# Reading the interface of a minibinder for a bacterial Aha1-like protein

The target is a bacterial protein containing an Activator of Hsp90 ATPase homologue 1/2-like C-terminal domain.

Target sequence: MPKTIKQSVVLKGSPHQVYEMLMDEKIHAAFTGAGAKISRKKGGKFTAWDDYIEGTNLELVPDEKIVQKWRASDWPEGEYSEATFEMEKTKGGTKLTFTQTGMPDGNYADIKKGWVEFYWEPMEKFLGK

The starting design is a helical minibinder of 63 residues: SKASYKMLAAKFTLEGIEKAEKEGKPEDFKKYAKEIAKEYAKKKGLDVDALEKELEKNLKRYD

The two are predicted to dock like this:
Amino acid sequence: MPKTIKQSVVLKGSPHQVYEMLMDEKIHAAFTGAGAKISRKKGGKFTAWDDYIEGTNLELVPDEKIVQKWRASDWPEGEYSEATFEMEKTKGGTKLTFTQTGMPDGNYADIKKGWVEFYWEPMEKFLGK
Amino acid sequence: SKASYKMLAAKFTLEGIEKAEKEGKPEDFKKYAKEIAKEYAKKKGLDVDALEKELEKNLKRYD
């Protein structure tokens, strides 16, 4: 059965700041430490983590929602997940809700932990500077 | 995996830079990055030598 990641975090930045961290390749590189190339267009392609991650933007609602086809290069050929980021303004900043489906079964646990370790925690740190 | 160690190396390089700036010793960022990586690898039961090798590669980008 396909497994689903669903995680949420409150980040101390505006929805615009959070959206730009995920969609601006220079800001993405600044908080991850690795290279990214990110189209800002629906249907546009992206890479992240020095080409380890690649995919396509499926839906972009500025400052509110990002939906992407998303895979790591070591996944079985042709296997893509769907990653959804939703940003909601809150008193504490932004509530980011992340959902991912369609990951290979063998990769679920690593990917689940990886979002916390390589995205949510570094993003919190970056915004707290 | 090797991909995970590359990602950790990038993360710890940034943390080393941040700590070096916070301590007023920006020239020491490589030292701080190595300390952070070693402590993490020991706590998580990771291959310390493999992680340090990937970190050394990443730190050379700043030479």

The site on the target includes the helix-to-loop stretch from Ala30 to Gly35, loop residues Trp49, Asp50, Ser73 and Asp74, Tyr52 on a strand, and helical residues Glu117, Phe118, Tyr119 and Lys125. All structures and binding effects described here are computed, not measured.

Every mutation is in the binder. Each variant is made from the running best and compared with it, beginning with the starting design.

## 1. Thr13Arg

What does a long, basic side chain do at this position in helix 1?

Result: Predicted binding is improved. Thr13 has no consistent contact with the target, whereas arginine hydrogen bonds to the backbone of target Gly33, probably thanks to its greater reach. Binder Tyr62 also gains a hydrogen bond to target Asp50. Thr13Arg is carried forward.

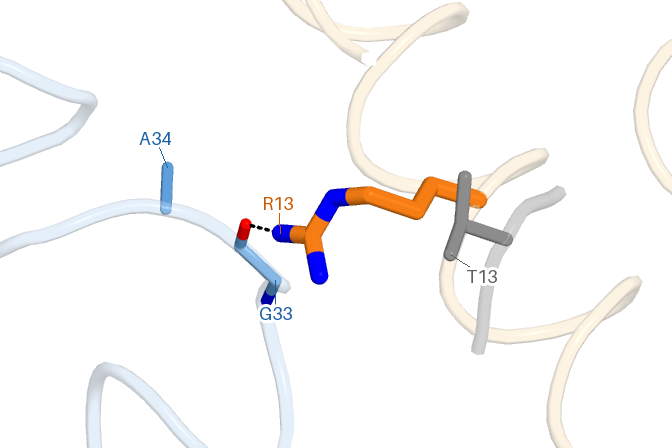
Thr13Arg beside target Gly33 and Ala34, with the old side chain gray, the new one orange and target residues blue, as in all close-ups. Throughout, dashed lines are the polar contacts of just the one model drawn; a bond that most other predictions lack is treated as absent in the text.

## 2. Ala10Gly + Val48Ala + Tyr62His

How does the binder fare with smaller residues at one position in helix 1 and two in helix 3?

Result: This variant ranks far higher and becomes the running best. Ala10 rests against target Gly33, while glycine only grazes Thr32 to Ala34. His62 keeps the tyrosine's hydrogen bond to target Asp50 and trades the one to the Gly35 backbone for packing against Ala34 and Asp50. Position 48 stays off the interface.

Binder Lys6 now meets target Tyr52, Lys11 forms a salt bridge with Glu117, and Arg13 lies against Gly33. Losing the methyl at position 10 may let helix 1 settle closer, but no mutation can be credited alone.

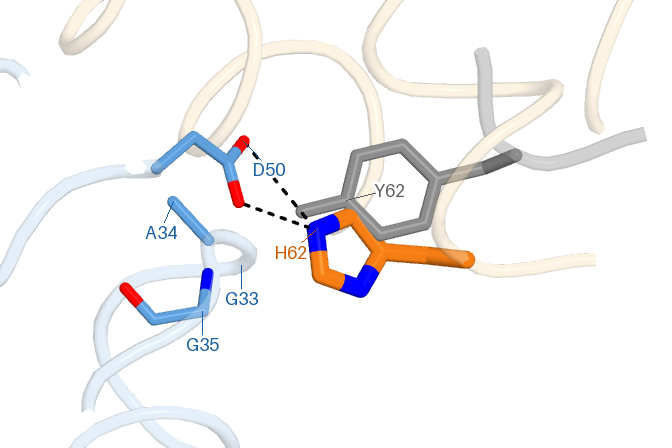
Tyr62His with target Gly33, Ala34, Gly35 and Asp50.

## 3. Lys6Val + Leu14Lys

What happens when helix 1 exchanges a charge for a hydrophobic group at one position and does the reverse at another?

Result: The pair is computed to be strongly unfavorable. Val6 still touches target Tyr52 but lacks lysine's hydrogen bond to the Asp50 backbone. Leu14 covers target Phe31, Thr32 and Gly33; Lys14 keeps only Phe31. The binder's Lys11 salt bridge and Arg13 packing also disappear, so either mutation may be unseating the helix.

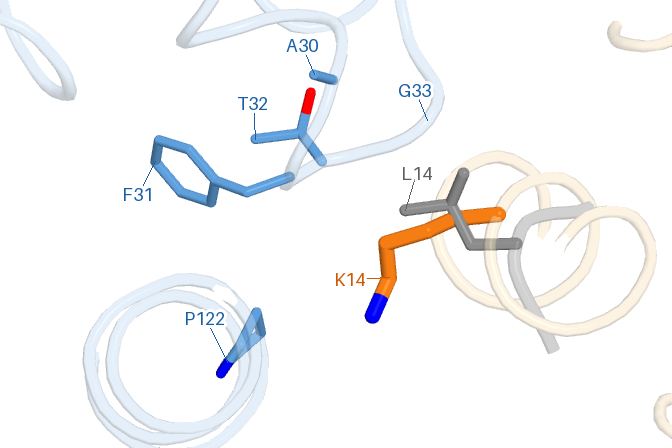
Leu14Lys with target Ala30 to Gly33 and Pro122.

## 4. Arg13Val + Asn58Ser + His62Tyr

How do changes to three residues facing the target's Gly33 loop affect the design?

Result: The variant ranks lower. Val13 and Ser58 both lose their predecessors' hydrogen bonds to the target's Gly33 backbone, although serine keeps the one to Asp50. Tyr62 gives up histidine's contacts with Ala34 and Asp50. Binder Arg61 moves from target Asp50 to Gly33 and Ala34, and Tyr40 loses its bond to Glu117. A thinner polar network plausibly explains the decline.

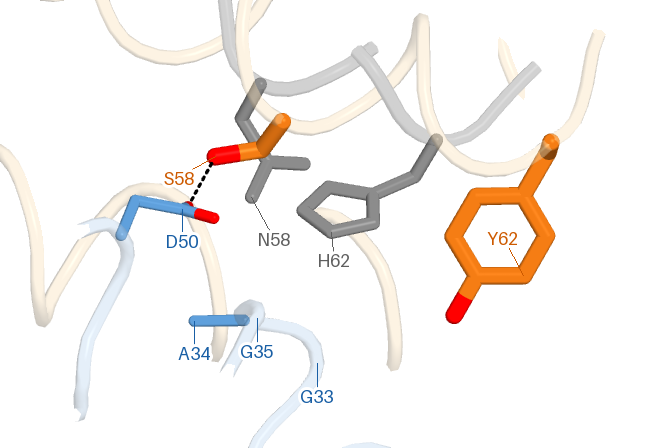
Asn58Ser + His62Tyr with target Gly33 to Gly35 and Asp50.

## 5. Gly10Lys

What follows from placing a long side chain at position 10?

Result: This is predicted to be severely damaging, and no reliable bound structure emerges. Gly10 sits just over target Thr32, Gly33 and Ala34, which suggests that lysine has too little room.

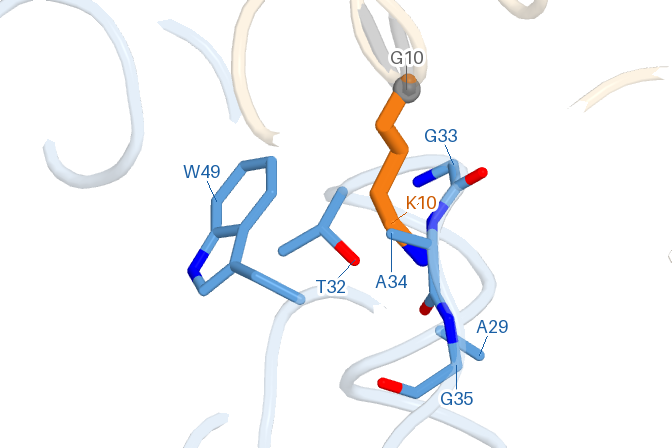
Gly10Lys laid onto the earlier design's pose, with target Ala29, Thr32 to Gly35 and Trp49.

## 6. Ala3Lys

What does lysine do near the start of helix 1?

Result: Predicted binding is essentially unchanged. Ala3 nestles against target Tyr52 and Asp74, while lysine only brushes them and forms no salt bridge with the aspartate. This edge of the site seems to tolerate a flexible side chain. The running best keeps alanine.

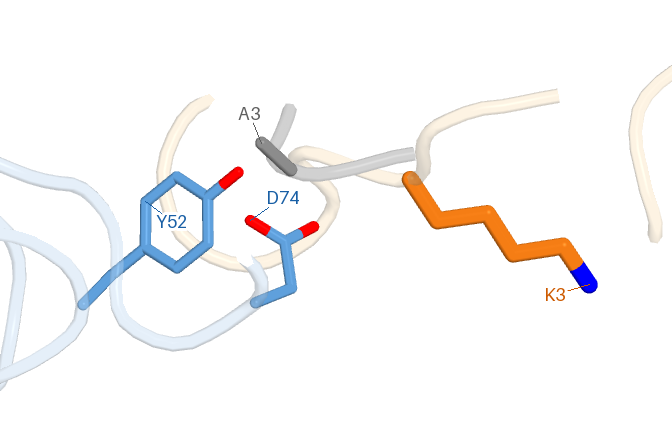
Ala3Lys with target Tyr52 and Asp74.

## 7. Leu8Phe + Tyr40Arg

What is the effect of adding an aromatic ring to helix 1 while replacing one in helix 2?

Result: The combination is predicted to be advantageous, and both mutations are carried forward. Phe8, like leucine, lies against target Phe118, now offering ring-to-ring contact. Arg40 loses tyrosine's hydrogen bond to target Glu117 and finds no lasting partner, but binder Lys44 forms a salt bridge with that glutamate. Binder Ser4 also meets target Tyr52. Either mutation could account for the gain.

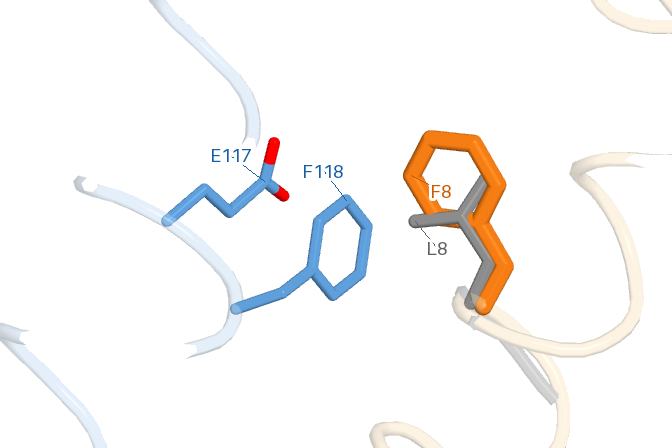
Leu8Phe with target Glu117 and Phe118.

## 8. Lys11Gln

How does a neutral amide compare with lysine in the middle of helix 1?

Result: Predicted binding is greatly reduced. Lys11 lies along target Glu117 and Phe118 and pairs its charge with the glutamate. Gln11 instead hydrogen bonds to the backbone of target Phe31 and Thr32, touching Phe118 and Pro122. Contacts of binder residues 3, 4 and 6 shift or vanish. The new bonds apparently cannot make up for the lost salt bridge and altered seating.

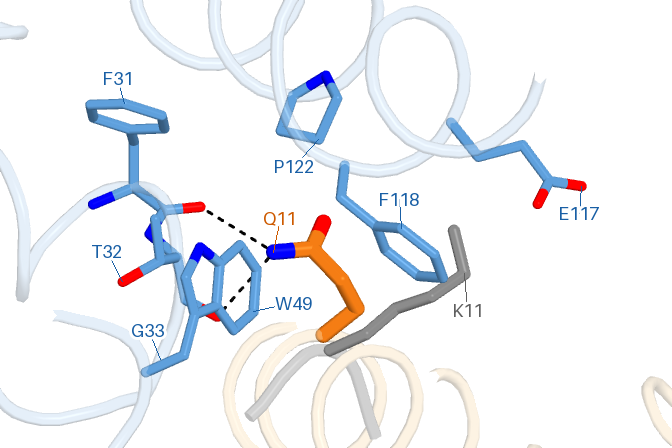
Lys11Gln with target Phe31 to Gly33, Trp49, Glu117, Phe118 and Pro122.

## 9. Ser4Asp + Arg13Met + Glu18Asn

What happens when charges are changed along the length of helix 1?

Result: The variant is far inferior by the score, with no dependable placement on the target. In the running best, Ser4 touches target Tyr52, Arg13 bonds to Gly33 and Glu18 pairs with Lys125. Methionine cannot donate that hydrogen bond and asparagine cannot form a salt bridge, though the share of each mutation is unknown.

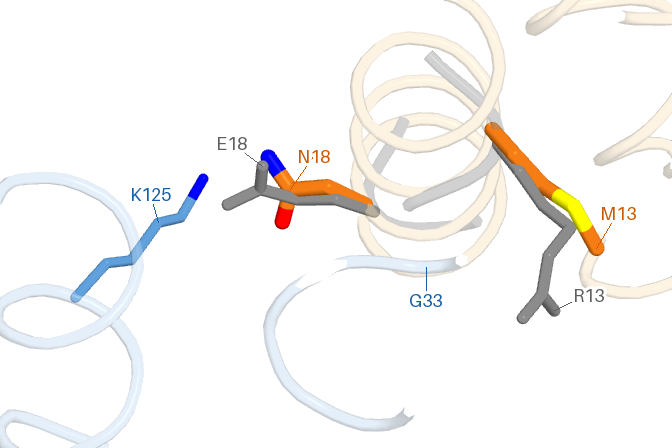
Arg13Met + Glu18Asn laid onto the earlier design's pose, with target Gly33 and Lys125.

## 10. Arg13Leu + Leu14Gly + Asn58Phe

How does the design respond when hydrophobic bulk is redistributed around target Gly33?

Result: It ranks far lower, and its binding mode is uncertain. Leucine and phenylalanine side chains cannot reproduce the hydrogen bonds of Arg13 and Asn58 to target Gly33, or that of Asn58 to Asp50. Glycine removes the side chain covering target Phe31 to Gly33 and may weaken helix 1.

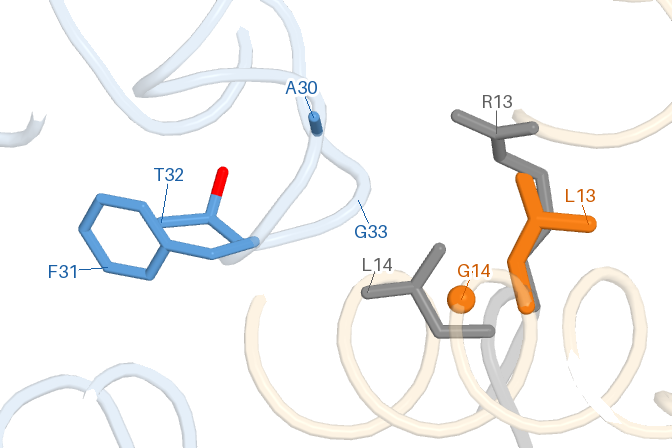
Leu14Gly + Arg13Leu with target Ala30 to Gly33.

## 11. Met7Glu + Asn58Tyr

What do an acid in helix 1 and an aromatic residue in helix 3 bring?

Result: Together they are computed to be highly unfavorable, leaving no credible model of the complex. Met7 fits among target Trp49, Tyr52 and Phe118, an aromatic setting where burying a carboxylate is likely costly. Tyrosine may also be too large to make Asn58's bonds to target Gly33 and Asp50.

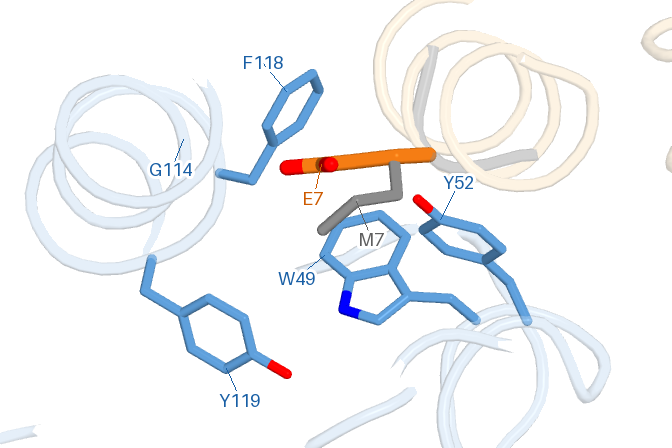
Met7Glu laid onto the earlier design's pose, with target Trp49, Tyr52, Gly114, Phe118 and Tyr119.

## 12. Lys6Met + Arg13Leu

What happens when two basic residues in helix 1 become hydrophobic?

Result: Predicted binding is sharply reduced. The binder docks differently, with Met6 against target Glu25 and Lys26, and Leu13 against Ile27. The hydrogen bonds from Lys6 and Arg13 to the target backbone at Asp50 and Gly33 are gone, suggesting that they help fix the binder's position.

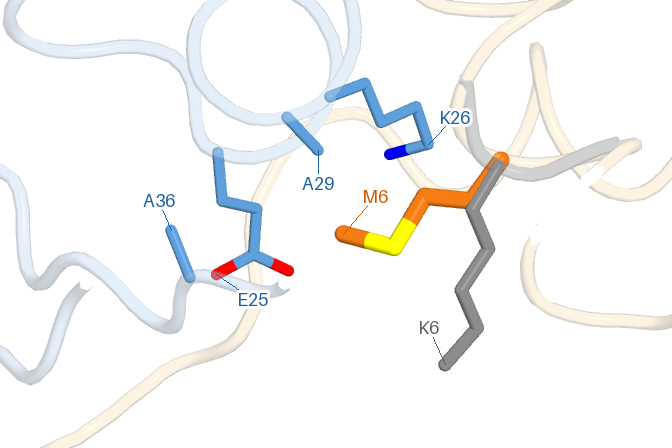
Lys6Met with the old binder laid onto the new pose, beside target Glu25, Lys26, Ala29 and Ala36.

## 13. Ala3Leu + Arg13Asn

How do a larger residue at position 3 and a shorter polar one at position 13 perform?

Result: The pair is predicted to be very damaging, and the binder cannot be placed with confidence. Asparagine can donate hydrogen bonds but may not reach target Gly33 as arginine does. Branched leucine may also crowd target Tyr52 and Asp74, where alanine fits.

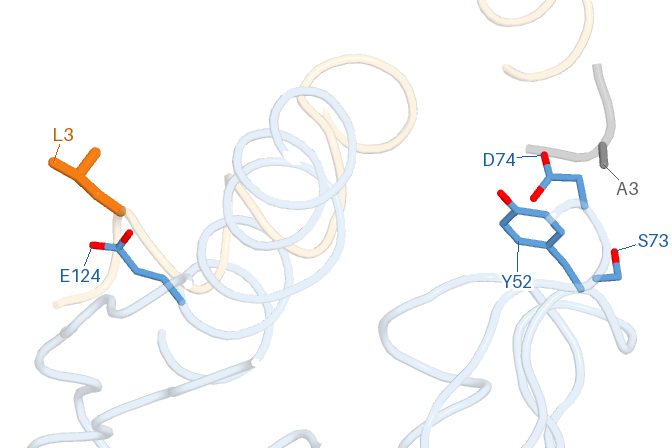
Ala3Leu laid onto the earlier design's pose, with target Tyr52, Ser73, Asp74 and Glu124.

## 14. Gly10Ala + Arg61Glu

What comes of restoring the methyl at position 10 while reversing a charge in helix 3?

Result: This variant ranks much lower. Ala10 contacts target Trp49 rather than the Gly33 loop, and binder residues 3, 4 and 6 lose contacts, consistent with a shifted helix. Arg61's salt bridge to target Asp50 is lost, and Glu61, probably repelled, has no stable partner. New contacts from binder Phe8 and Lys11 to target Glu117 do not compensate.

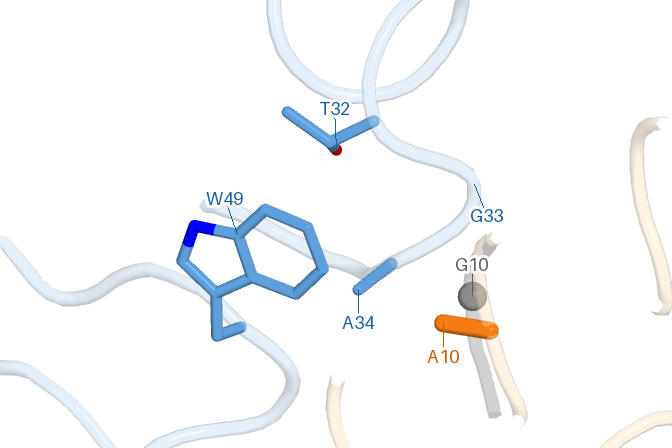
Gly10Ala with target Thr32 to Ala34 and Trp49.

## 15. Lys6Met + Phe8Tyr + Arg61Met

What is the effect of two methionines in place of basic residues, plus a hydroxyl on the position 8 ring?

Result: By the score, this variant is markedly inferior. Met6 lies against target Trp49 and Tyr52 without lysine's bond to the Asp50 backbone. Met61 touches Asp50 but offers no charge. Tyr8 keeps target Phe118 and adds a hydrogen bond to Glu117, while binder Ala3, Ser4 and Lys11 lose packing. Leaving Asp50 without both basic partners is a plausible cause.

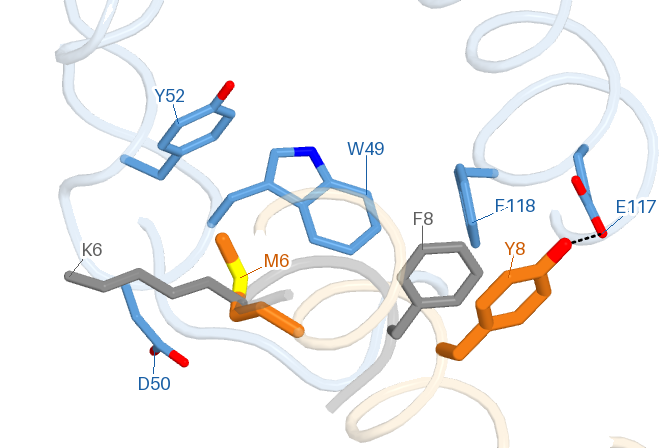
Lys6Met + Phe8Tyr with target Trp49, Asp50, Tyr52, Glu117 and Phe118.

## 16. Leu14Ser

How does a small polar residue serve at position 14?

Result: Predicted binding is heavily reduced. Serine hydrogen bonds to the target's Gly33 backbone but gives up leucine's packing across Phe31 to Gly33. Binder Arg13 loses its hold on Gly33 too, so the new bond appears to be a poor exchange.

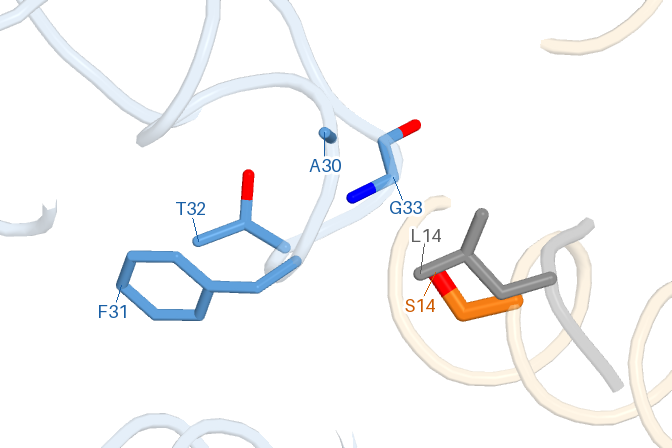
Leu14Ser with target Ala30 to Gly33.

## 17. Leu14Phe

And how does a large aromatic residue serve there?

Result: Phenylalanine is computed to be strongly unfavorable. It keeps target Phe31 but turns from Thr32 and Gly33 toward Pro122, Lys125 and Phe126. Binder Arg13 again leaves Gly33, Glu15 replaces Glu18 as the partner of target Lys125, and Lys11 bonds to the Glu117 backbone. With the lysine and serine variants, this suggests that leucine's particular shape keeps the helix seated on the Gly33 loop.

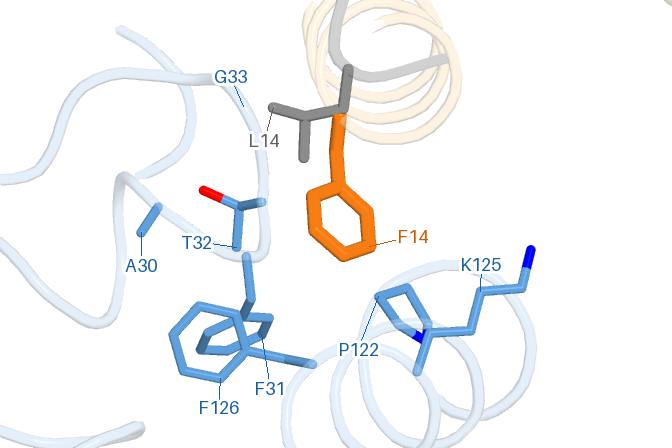
Leu14Phe with target Ala30 to Gly33, Pro122, Lys125 and Phe126.

## 18. Ala3Tyr + His62Tyr

What does a tyrosine near each end of the binder do?

Result: The variant ranks lower. Tyr3 leaves alanine's place by target Tyr52 and Asp74, bonding to the backbone of Asp110 and Gly114 and touching Phe118. Tyr62 preserves histidine's contacts with target Ala34, Gly35 and Asp50, but binder Asn58 loses its bond to Asp50. The contacts do not clearly explain the decline.

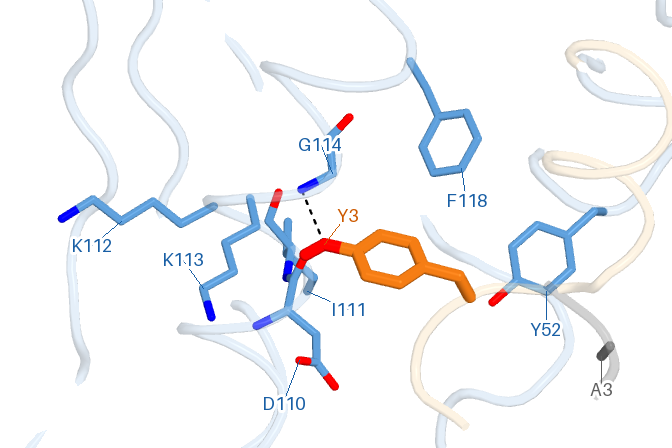
Ala3Tyr with the old binder laid onto the new pose, beside target Tyr52, Asp110 to Gly114 and Phe118.

## What this target wants from a binder

The overall best is variant 7, carrying Leu8Phe + Ala10Gly + Thr13Arg + Tyr40Arg + Val48Ala + Tyr62His. It ranks far higher than the starting design, and its interface is predicted with confidence.

Final sequence: SKASYKMFAGKFRLEGIEKAEKEGKPEDFKKYAKEIAKERAKKKGLDADALEKELEKNLKRHD

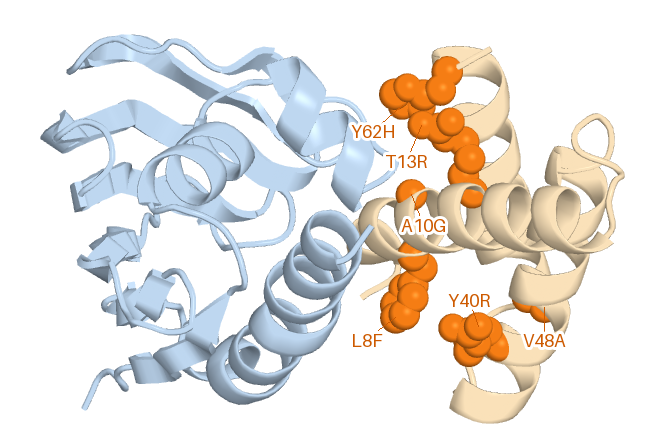
The final complex, with the target pale blue, the binder pale orange and side chains that differ from the start as orange spheres.

The predictions favor a helix 1 with hydrophobic side chains fitted to the target's aromatic residues: Met7 among Trp49, Tyr52 and Phe118, Phe8 against Phe118, and Leu14 across Phe31 to Gly33. Glycine appears to suit position 10, close to the target's loop, while position 3 accepts alanine or lysine.

Around this core, they favor polar side chains with the right reach. Binder Arg13 and Asn58 bond to the target's Gly33 backbone, and Lys6, Asn58, Arg61 and His62 surround target Asp50. Binder Lys11 and Lys44 pair with target Glu117, and Glu18 with Lys125.

The clearest things to avoid, from single mutations, are lysine at position 10, glutamine in place of Lys11, and serine or phenylalanine in place of Leu14. Combined mutations also argue, less directly, against an acid at position 7 or 61 and against replacing Lys6, Arg13 or Asn58. In these predictions, new contacts tend not to pay when they come at the cost of the hold on target Gly33 and Asp50.